Substitutions in a nanobody against a bacterial arsenate reductase

The target was the bacterial glutaredoxin arsenate reductase: MEKIYNVLVLCTGNSARSILGEVLFNHLGNGKFRAFSAGSNPTGKVNPMAIELLSEMGFSVSGLRSKSWDEFSQPDAPEFDFVFTVCDNAAGEVCPVWPGHPVTAHWGIPDPAHVEPEEARRDAFRKAYSQLARRIQLFMALPIEKIDKLTLKHQLSEIGRIED

The starting nanobody, numbered sequentially along its chain, was: QVQLQESGGGLVQPGGSLRLSCAASGRISGNYVTSWFRQAPGKEREFVAVALWEIGKTFYADSVQGRFTVSRDDAKNTVYLQMNSLKPEDTAVYYCAITEPLPDLRLKDYWGQGTQVTVSS

Computed backbone of the complex, before any changes:
Amino acid sequence: MEKIYNVLVLCTGNSARSILGEVLFNHLGNGKFRAFSAGSNPTGKVNPMAIELLSEMGFSVSGLRSKSWDEFSQPDAPEFDFVFTVCDNAAGEVCPVWPGHPVTAHWGIPDPAHVEPEEARRDAFRKAYSQLARRIQLFMALPIEKIDKLTLKHQLSEIGRIED
Amino acid sequence: QVQLQESGGGLVQPGGSLRLSCAASGRISGNYVTSWFRQAPGKEREFVAVALWEIGKTFYADSVQGRFTVSRDDAKNTVYLQMNSLKPEDTAVYYCAITEPLPDLRLKDYWGQGTQVTVSS
């Protein structure tokens, strides 16, 4: 019997980095993971360059939303096995208590959304995508079902320190 | 494509050492991840070690921490498990696994056939 792991990717606005993380986790998880994203102060709109990039890479973008982490405090919300913060502001924020007592890790990535000019912003989005993809690939390569939660938290912390 | 073959197992006395090799039959692209597992008779396969070569980190199961070391020789497409201070509890079939990241972001797993390690007086 194989467990499906629930993953939550957090960023303040839930418009760029956490959206990329949600899509990448779902793709790379190959049916083993089910990923969601949310924000502490959502913008309400997925960043157009995140949509552009994901579309260029061949991902479906239908159903992606900028949404509050309050949606995941509801009684019918998934019990999370893992929670990742992908922007520095989210790491310092007071979070709700997440069902499932997840393993948490900080995977901070530079904010691509306000880089100028537009060409540099596209490059920043590609870099954010690549950093997330790399970290997620390394995580997916771990035998997580055979590693205790404390050890796994340390391993995920080390993965989060990867620099481009 | 790539096939893995373990070697270096055998019979050793408690306190002894063995070095297992895991040779790949072809090039493994990118910065792959190496894992070692073991399975004793009648037991489930258990984690021994994982090496994240890209970040230079290796993690070990508590039962082998400080006694086992993973290394590699890229020129020979070979990964090693150095096992020191062996105990009867280390008796098992040892398997290497390599996880290769692919350009389309998929992961491809390769497994060896296993090599027997027996620690006995």

All structures and binding outcomes here were computed predictions, not experimental measurements.

Trial 1 changed valine 33 to tyrosine in CDR1, and leucine 105 to glutamine and arginine 106 to tryptophan in CDR3. Predicted binding was greatly reduced. Val33 had rested against the target's Ala141, and Leu105 against its Leu28, Tyr129 and Ala133. The variant could not be placed reliably on the target, so crowding by the new rings was only a possible cause.

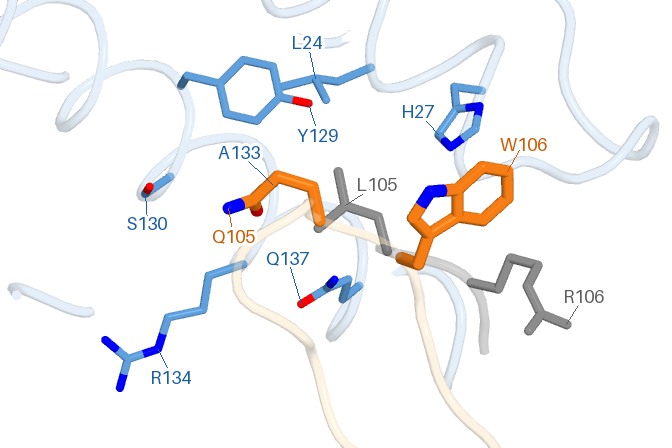
Leucine 105 to glutamine and arginine 106 to tryptophan near target Tyr129, Ala133 and Gln137, with old side chains gray, new ones orange and target residues blue. The close-ups each come from a single predicted structure, whose polar contacts are dashed; a bond that most other predictions lack is treated as absent in the text.

Trial 2 changed leucine 105 to glycine and leucine 107 to asparagine in CDR3. It outperformed the starting design in silico and became the best design so far. Gly105 gave up the leucine's packing but kept a backbone hydrogen bond to the target's Gln137. Asn107 traded packing on target Gln137 and Met140 for a hydrogen bond to the Gln137 backbone, while binder Arg106 gained one to target Asn30. Polar contacts seemed to suit this stretch.

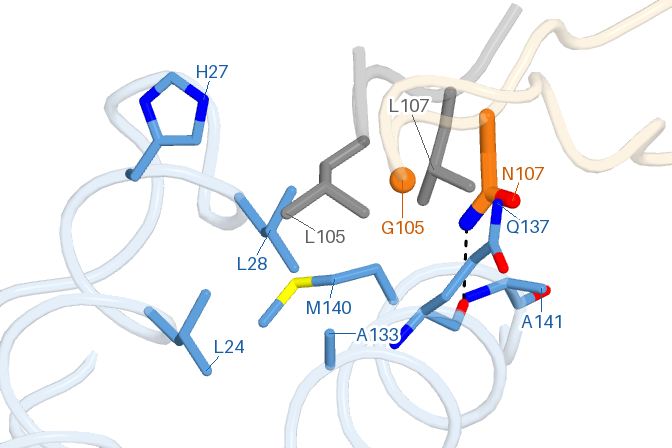
Leucine 105 to glycine and leucine 107 to asparagine beside target Leu28, Ala133, Gln137 and Met140.

Trial 3 changed threonine 58 to alanine in CDR2 and arginine 106 to serine in CDR3. Predicted binding fell sharply, and the pair was set aside. Position 58 had no stable contact either way. Ser106 kept the backbone hydrogen bond to target Gln137 but lost the arginine's bond to target Asn30, and framework Phe37 left target Lys146. These modest losses did not clearly explain so large a drop.

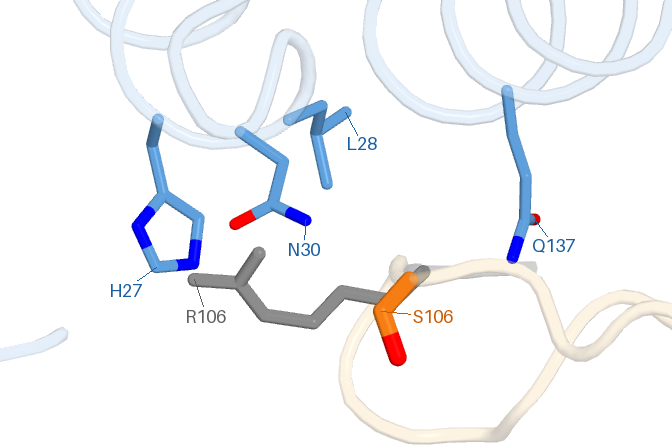
Arginine 106 to serine near target Asn30 and Gln137.

Trial 4 combined leucine 52 to isoleucine in CDR2 with threonine 58 to alanine and arginine 106 to serine. Predicted binding improved over the best design so far, and all three were kept. Only Ile52 distinguished this variant from the previous one, so it accounted for the recovery. It touched the same target residues as leucine, Leu142 and Ile159. Branching nearer the backbone may have fitted that hydrophobic patch better, although the contacts did not show why.

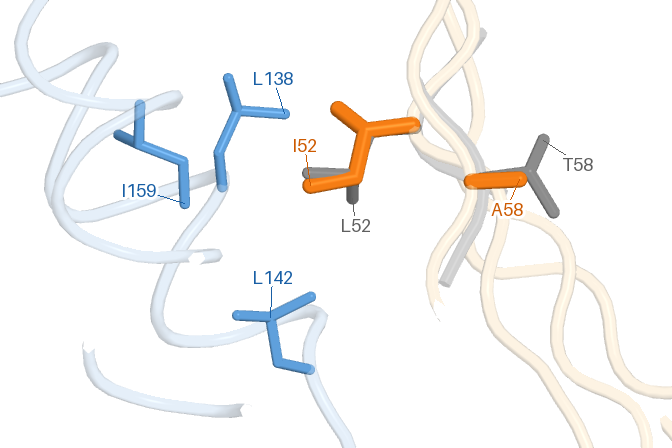
Leucine 52 to isoleucine and threonine 58 to alanine, with target Leu138, Leu142 and Ile159.

Trial 5, valine 50 to glutamine in CDR2 with glycine 105 to aspartate in CDR3, underperformed badly in silico and was dropped. Val50 had only grazed the target, whereas Gln50 hydrogen-bonded to its Gln155, and Asp105 lay against its Leu28. However, binder Ile52 left target Leu142, and framework Arg45 lost a backbone hydrogen bond to target Lys146. Polar groups beside hydrophobic surface may have cost more than the new bond returned.

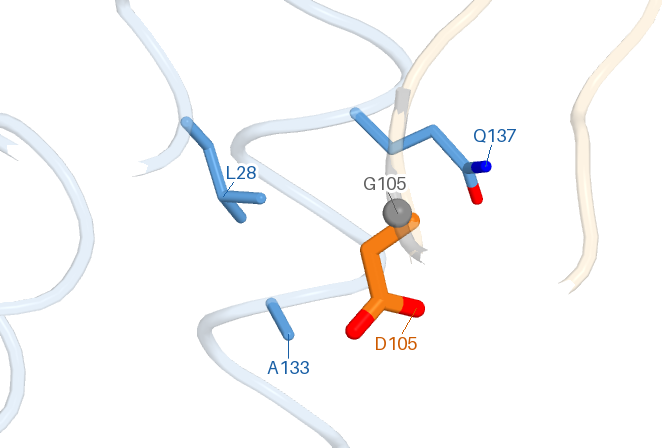
Glycine 105 to aspartate beside target Leu28, Ala133 and Gln137.

Trial 6 changed glutamate 54 to tryptophan and isoleucine 55 to asparagine in CDR2. Predicted binding was reduced, and neither was retained. Trp54 exchanged a salt bridge with the target's Arg134 for packing on its Leu138, Ala141, Leu142 and Ile162. Asn55 left target Glu158 and Ile162 to hydrogen-bond with Gln155. The nanobody shifted, and its Ile52 lost target Ile159, suggesting that the new contacts came at the expense of the existing fit.

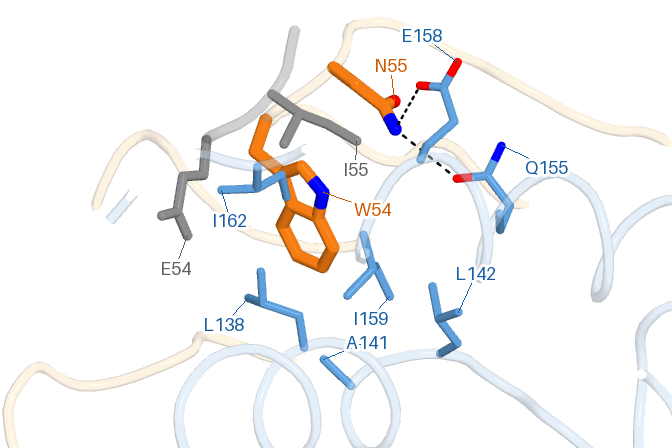
Glutamate 54 to tryptophan and isoleucine 55 to asparagine among target Leu138, Leu142, Gln155 and Ile162.

Trial 7 paired valine 33 to serine in CDR1 with phenylalanine 59 to tyrosine in CDR2. The variant fell far short of the best design so far in silico and was discarded. Val33 had covered target Ala141, and Phe59 had lain along target His154, Gln155 and Glu158. Both substitutions put hydroxyl groups at previously nonpolar positions, but no dependable binding arrangement emerged to show which mattered.

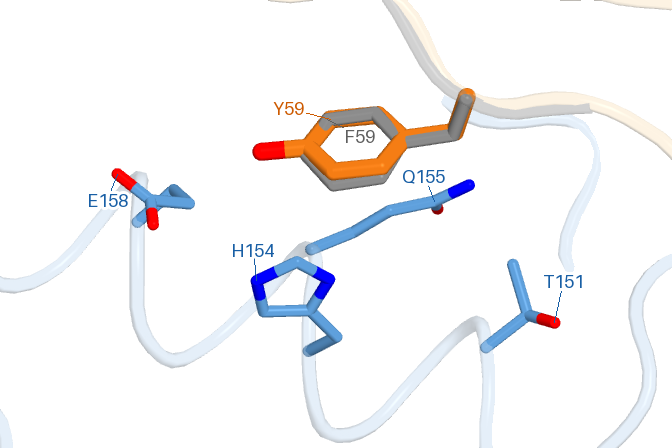
Phenylalanine 59 to tyrosine near target His154, Gln155 and Glu158, with the variant laid onto the earlier design's pose.

Trial 8 changed threonine 99 to valine and proline 101 to leucine in CDR3. Predicted binding improved, making this the best design so far. Val99 stayed against target Ala141, with a methyl replacing the threonine's hydroxyl. Leu101 kept the proline's contact with target Gln137 and also reached Leu138, while binder Asn107 gained another hydrogen bond to Gln137. Better nonpolar coverage of this helix was a plausible reason, though neither substitution was tried alone.

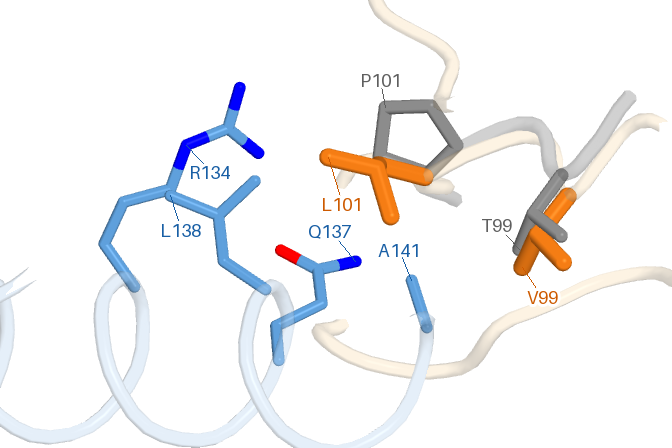
Proline 101 to leucine and threonine 99 to valine against target Gln137, Leu138 and Ala141.

Trial 9 changed leucine 101 to histidine and asparagine 107 to glycine in CDR3. A large reduction in predicted binding followed, and both were rejected. The variant had no trustworthy placement on the target. Glycine lacked the amide with which Asn107 had engaged target Gln137, and histidine put a polar ring where leucine had met target Leu138, so either could have contributed.

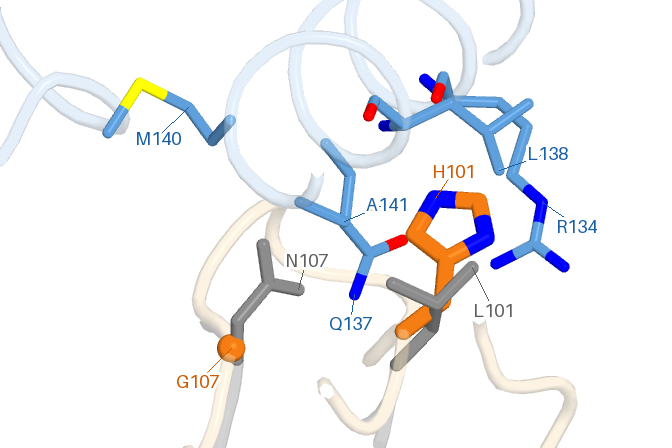
Leucine 101 to histidine and asparagine 107 to glycine near target Gln137 and Leu138, with the variant laid onto the earlier design's pose.

Trial 10, glycine 30 to serine in CDR1 with glycine 105 to arginine in CDR3, outperformed the best design so far in silico and replaced it. Binder position 30 made no lasting contact before or after. Gly105 had only brushed the target, but Arg105 stretched across its Leu28, Ala133, Arg134 and Gln137 and hydrogen-bonded to Gln137. Although binder Leu101 lost target Leu138, the arginine's long carbon chain and polar tip offered the likelier explanation for the gain.

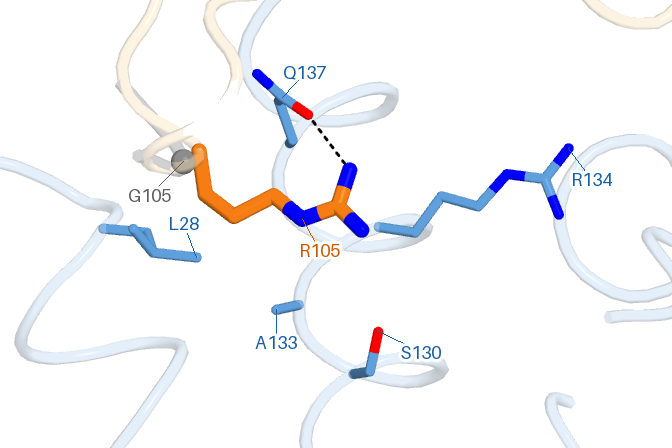
Glycine 105 to arginine beside target Leu28, Ala133, Arg134 and Gln137.

Trial 11 changed leucine 102 to phenylalanine and arginine 105 to tyrosine in CDR3. Predicted binding was essentially unchanged, so the best design so far stood. Position 102 bonded to target Gln137 through its backbone, which phenylalanine preserved. Tyr105 covered much the same surface as arginine and hydrogen-bonded to target Ser130 instead of Gln137. Reach and a polar tip therefore seemed to matter more than positive charge.

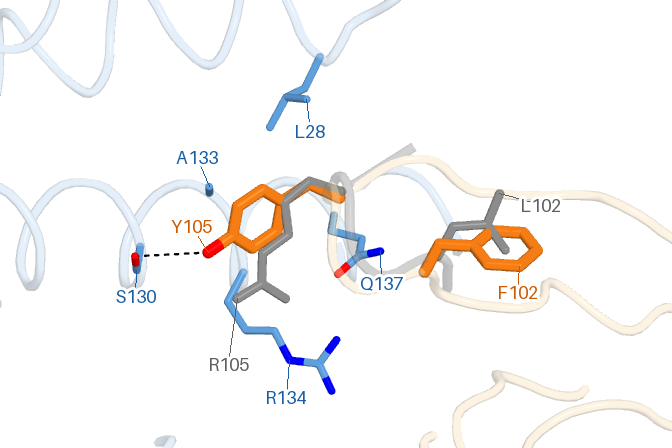
Arginine 105 to tyrosine and leucine 102 to phenylalanine near target Leu28, Ser130, Arg134 and Gln137.

Trial 12 changed valine 33 to asparagine in CDR1 and leucine 101 to phenylalanine in CDR3. Predicted binding was much reduced, and the pair was not kept. Asn33 only skimmed target Ala141, where valine had packed, and Phe101 extended from target Gln137 onto that alanine. Binder Leu102 lost its backbone bond to Gln137, and Arg105 lost packing on target Arg134 and Gln137. The ring may have unsettled CDR3 while the amide weakened a nonpolar contact.

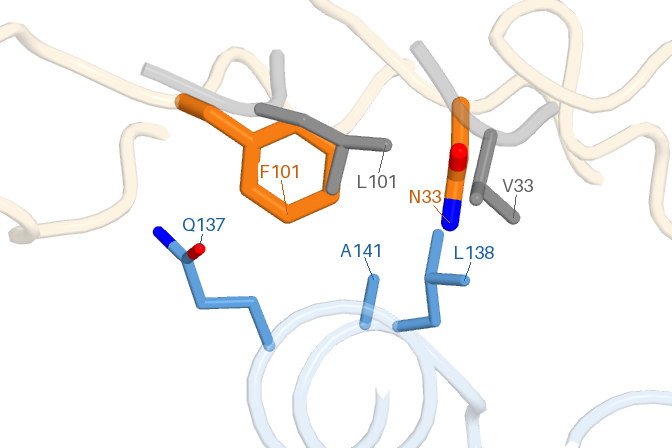
Leucine 101 to phenylalanine and valine 33 to asparagine beside target Gln137, Leu138 and Ala141.

Trial 13 changed phenylalanine 59 to tyrosine in CDR2 and leucine 101 to arginine in CDR3. It underperformed in silico and was not carried forward. Tyr59 kept target His154 and Gln155 but exchanged Glu158 for Thr151. Arg101 hydrogen-bonded to target Gln137 and touched Leu138, yet brought its positive charge close to the target's Arg134. That repulsion may have offset the added contacts.

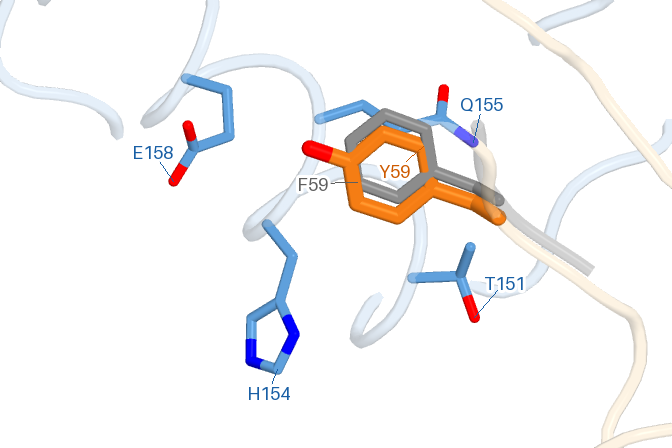
Phenylalanine 59 to tyrosine beside target Thr151, His154, Gln155 and Glu158.

Trial 14 changed valine 33 to phenylalanine in CDR1 and valine 50 to methionine in CDR2. Predicted binding dropped steeply, and both valines were retained. Phe33 spread from target Ala141 onto Leu138 and Leu142, and Met50 pressed against target Leu142 and Pro143. Meanwhile, binder Ile52 lost both Leu142 and Ile159. The larger side chains appeared to crowd it off its patch.

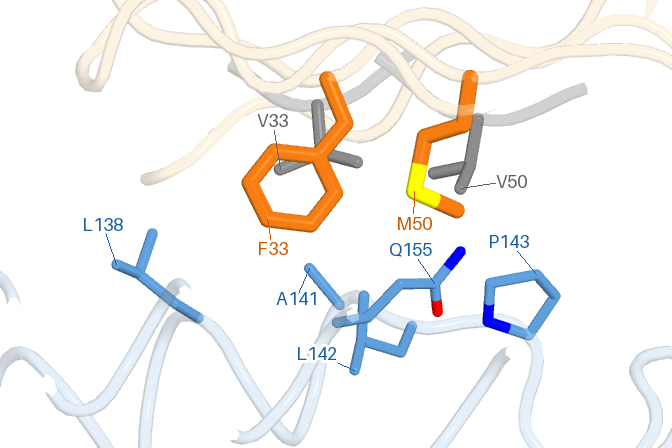
Valine 33 to phenylalanine and valine 50 to methionine against target Leu138, Ala141, Leu142 and Pro143.

Trial 15, arginine 105 to glutamate with asparagine 107 to lysine in CDR3, greatly reduced predicted binding and was discarded. Glu105 still touched target Leu28 and Gln137 but no longer Ala133 or Arg134, and Lys107 just reached target Met140. Positions 105 and 107 lost their hydrogen bonds to Gln137, as did the backbones of binder Leu102 and Ser106. The collapse of this network probably explained the result.

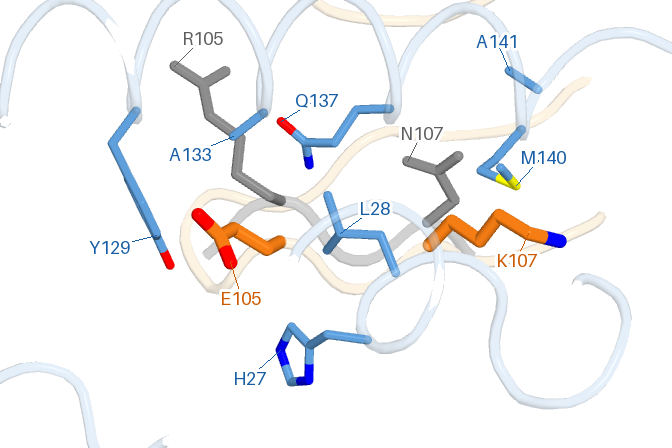
Arginine 105 to glutamate and asparagine 107 to lysine near target Leu28, Ala133, Gln137 and Met140.

Trial 16 changed arginine 105 to threonine and serine 106 to arginine in CDR3. It underperformed by a wide margin in silico, leaving the best design so far in place. Thr105 offered only a backbone bond to target Gln137, without the arginine's broad packing. Arg106 engaged target Asn30 but lacked the serine's backbone bond to Gln137, and binder Asn107 lost one of its bonds there. Reaching Asn30 apparently did not compensate.

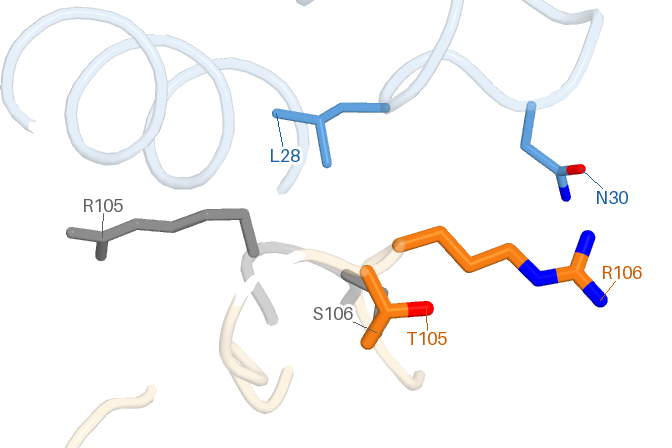
Arginine 105 to threonine and serine 106 to arginine near target Leu28 and Asn30, with the old binder laid onto the new pose.

The best design overall came from trial 10 and far outperformed the start in silico, with a confidently modelled interface. It carried Ser30, Ile52, Ala58, Val99, Leu101, Arg105, Ser106 and Asn107, and its sequence was: QVQLQESGGGLVQPGGSLRLSCAASGRISSNYVTSWFRQAPGKEREFVAVAIWEIGKAFYADSVQGRFTVSRDDAKNTVYLQMNSLKPEDTAVYYCAIVELLPDRSNKDYWGQGTQVTVSS

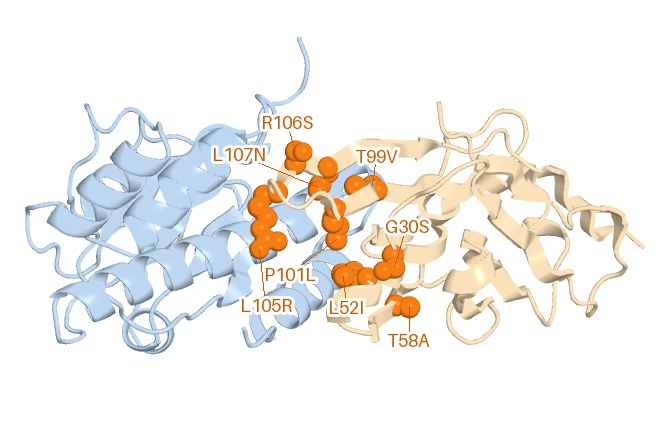
The whole final complex, with the target pale blue, the binder pale orange and the side chains that differ from the start as orange spheres.

The predictions favored a binder that surrounded the target's Gln137 with hydrogen bonds, from the backbone at positions 102 and 106, an asparagine at 107 and an arginine at 105, where tyrosine appeared comparable. They also favored moderately sized aliphatic side chains: Val33 and Val99 on target Ala141, Leu101 against Gln137, Ile52 on Leu142 and Ile159, and Ile55 on Glu158 and Ile162. Binder Glu54 paired with target Arg134, Phe59 lay along target His154, Gln155 and Glu158, and framework Phe37 and Phe47 covered target Pro143, Lys146 and Ile147.

The predictions disfavored bulkier or polar replacements at binder positions 33 and 50, rings or positive charge at 101, acidic residues at 105, and loss of Asn107. Because substitutions came in groups, these preferences remained inferences, but added contacts repeatedly failed to improve predicted binding when they disturbed Ile52 or the bonds around target Gln137.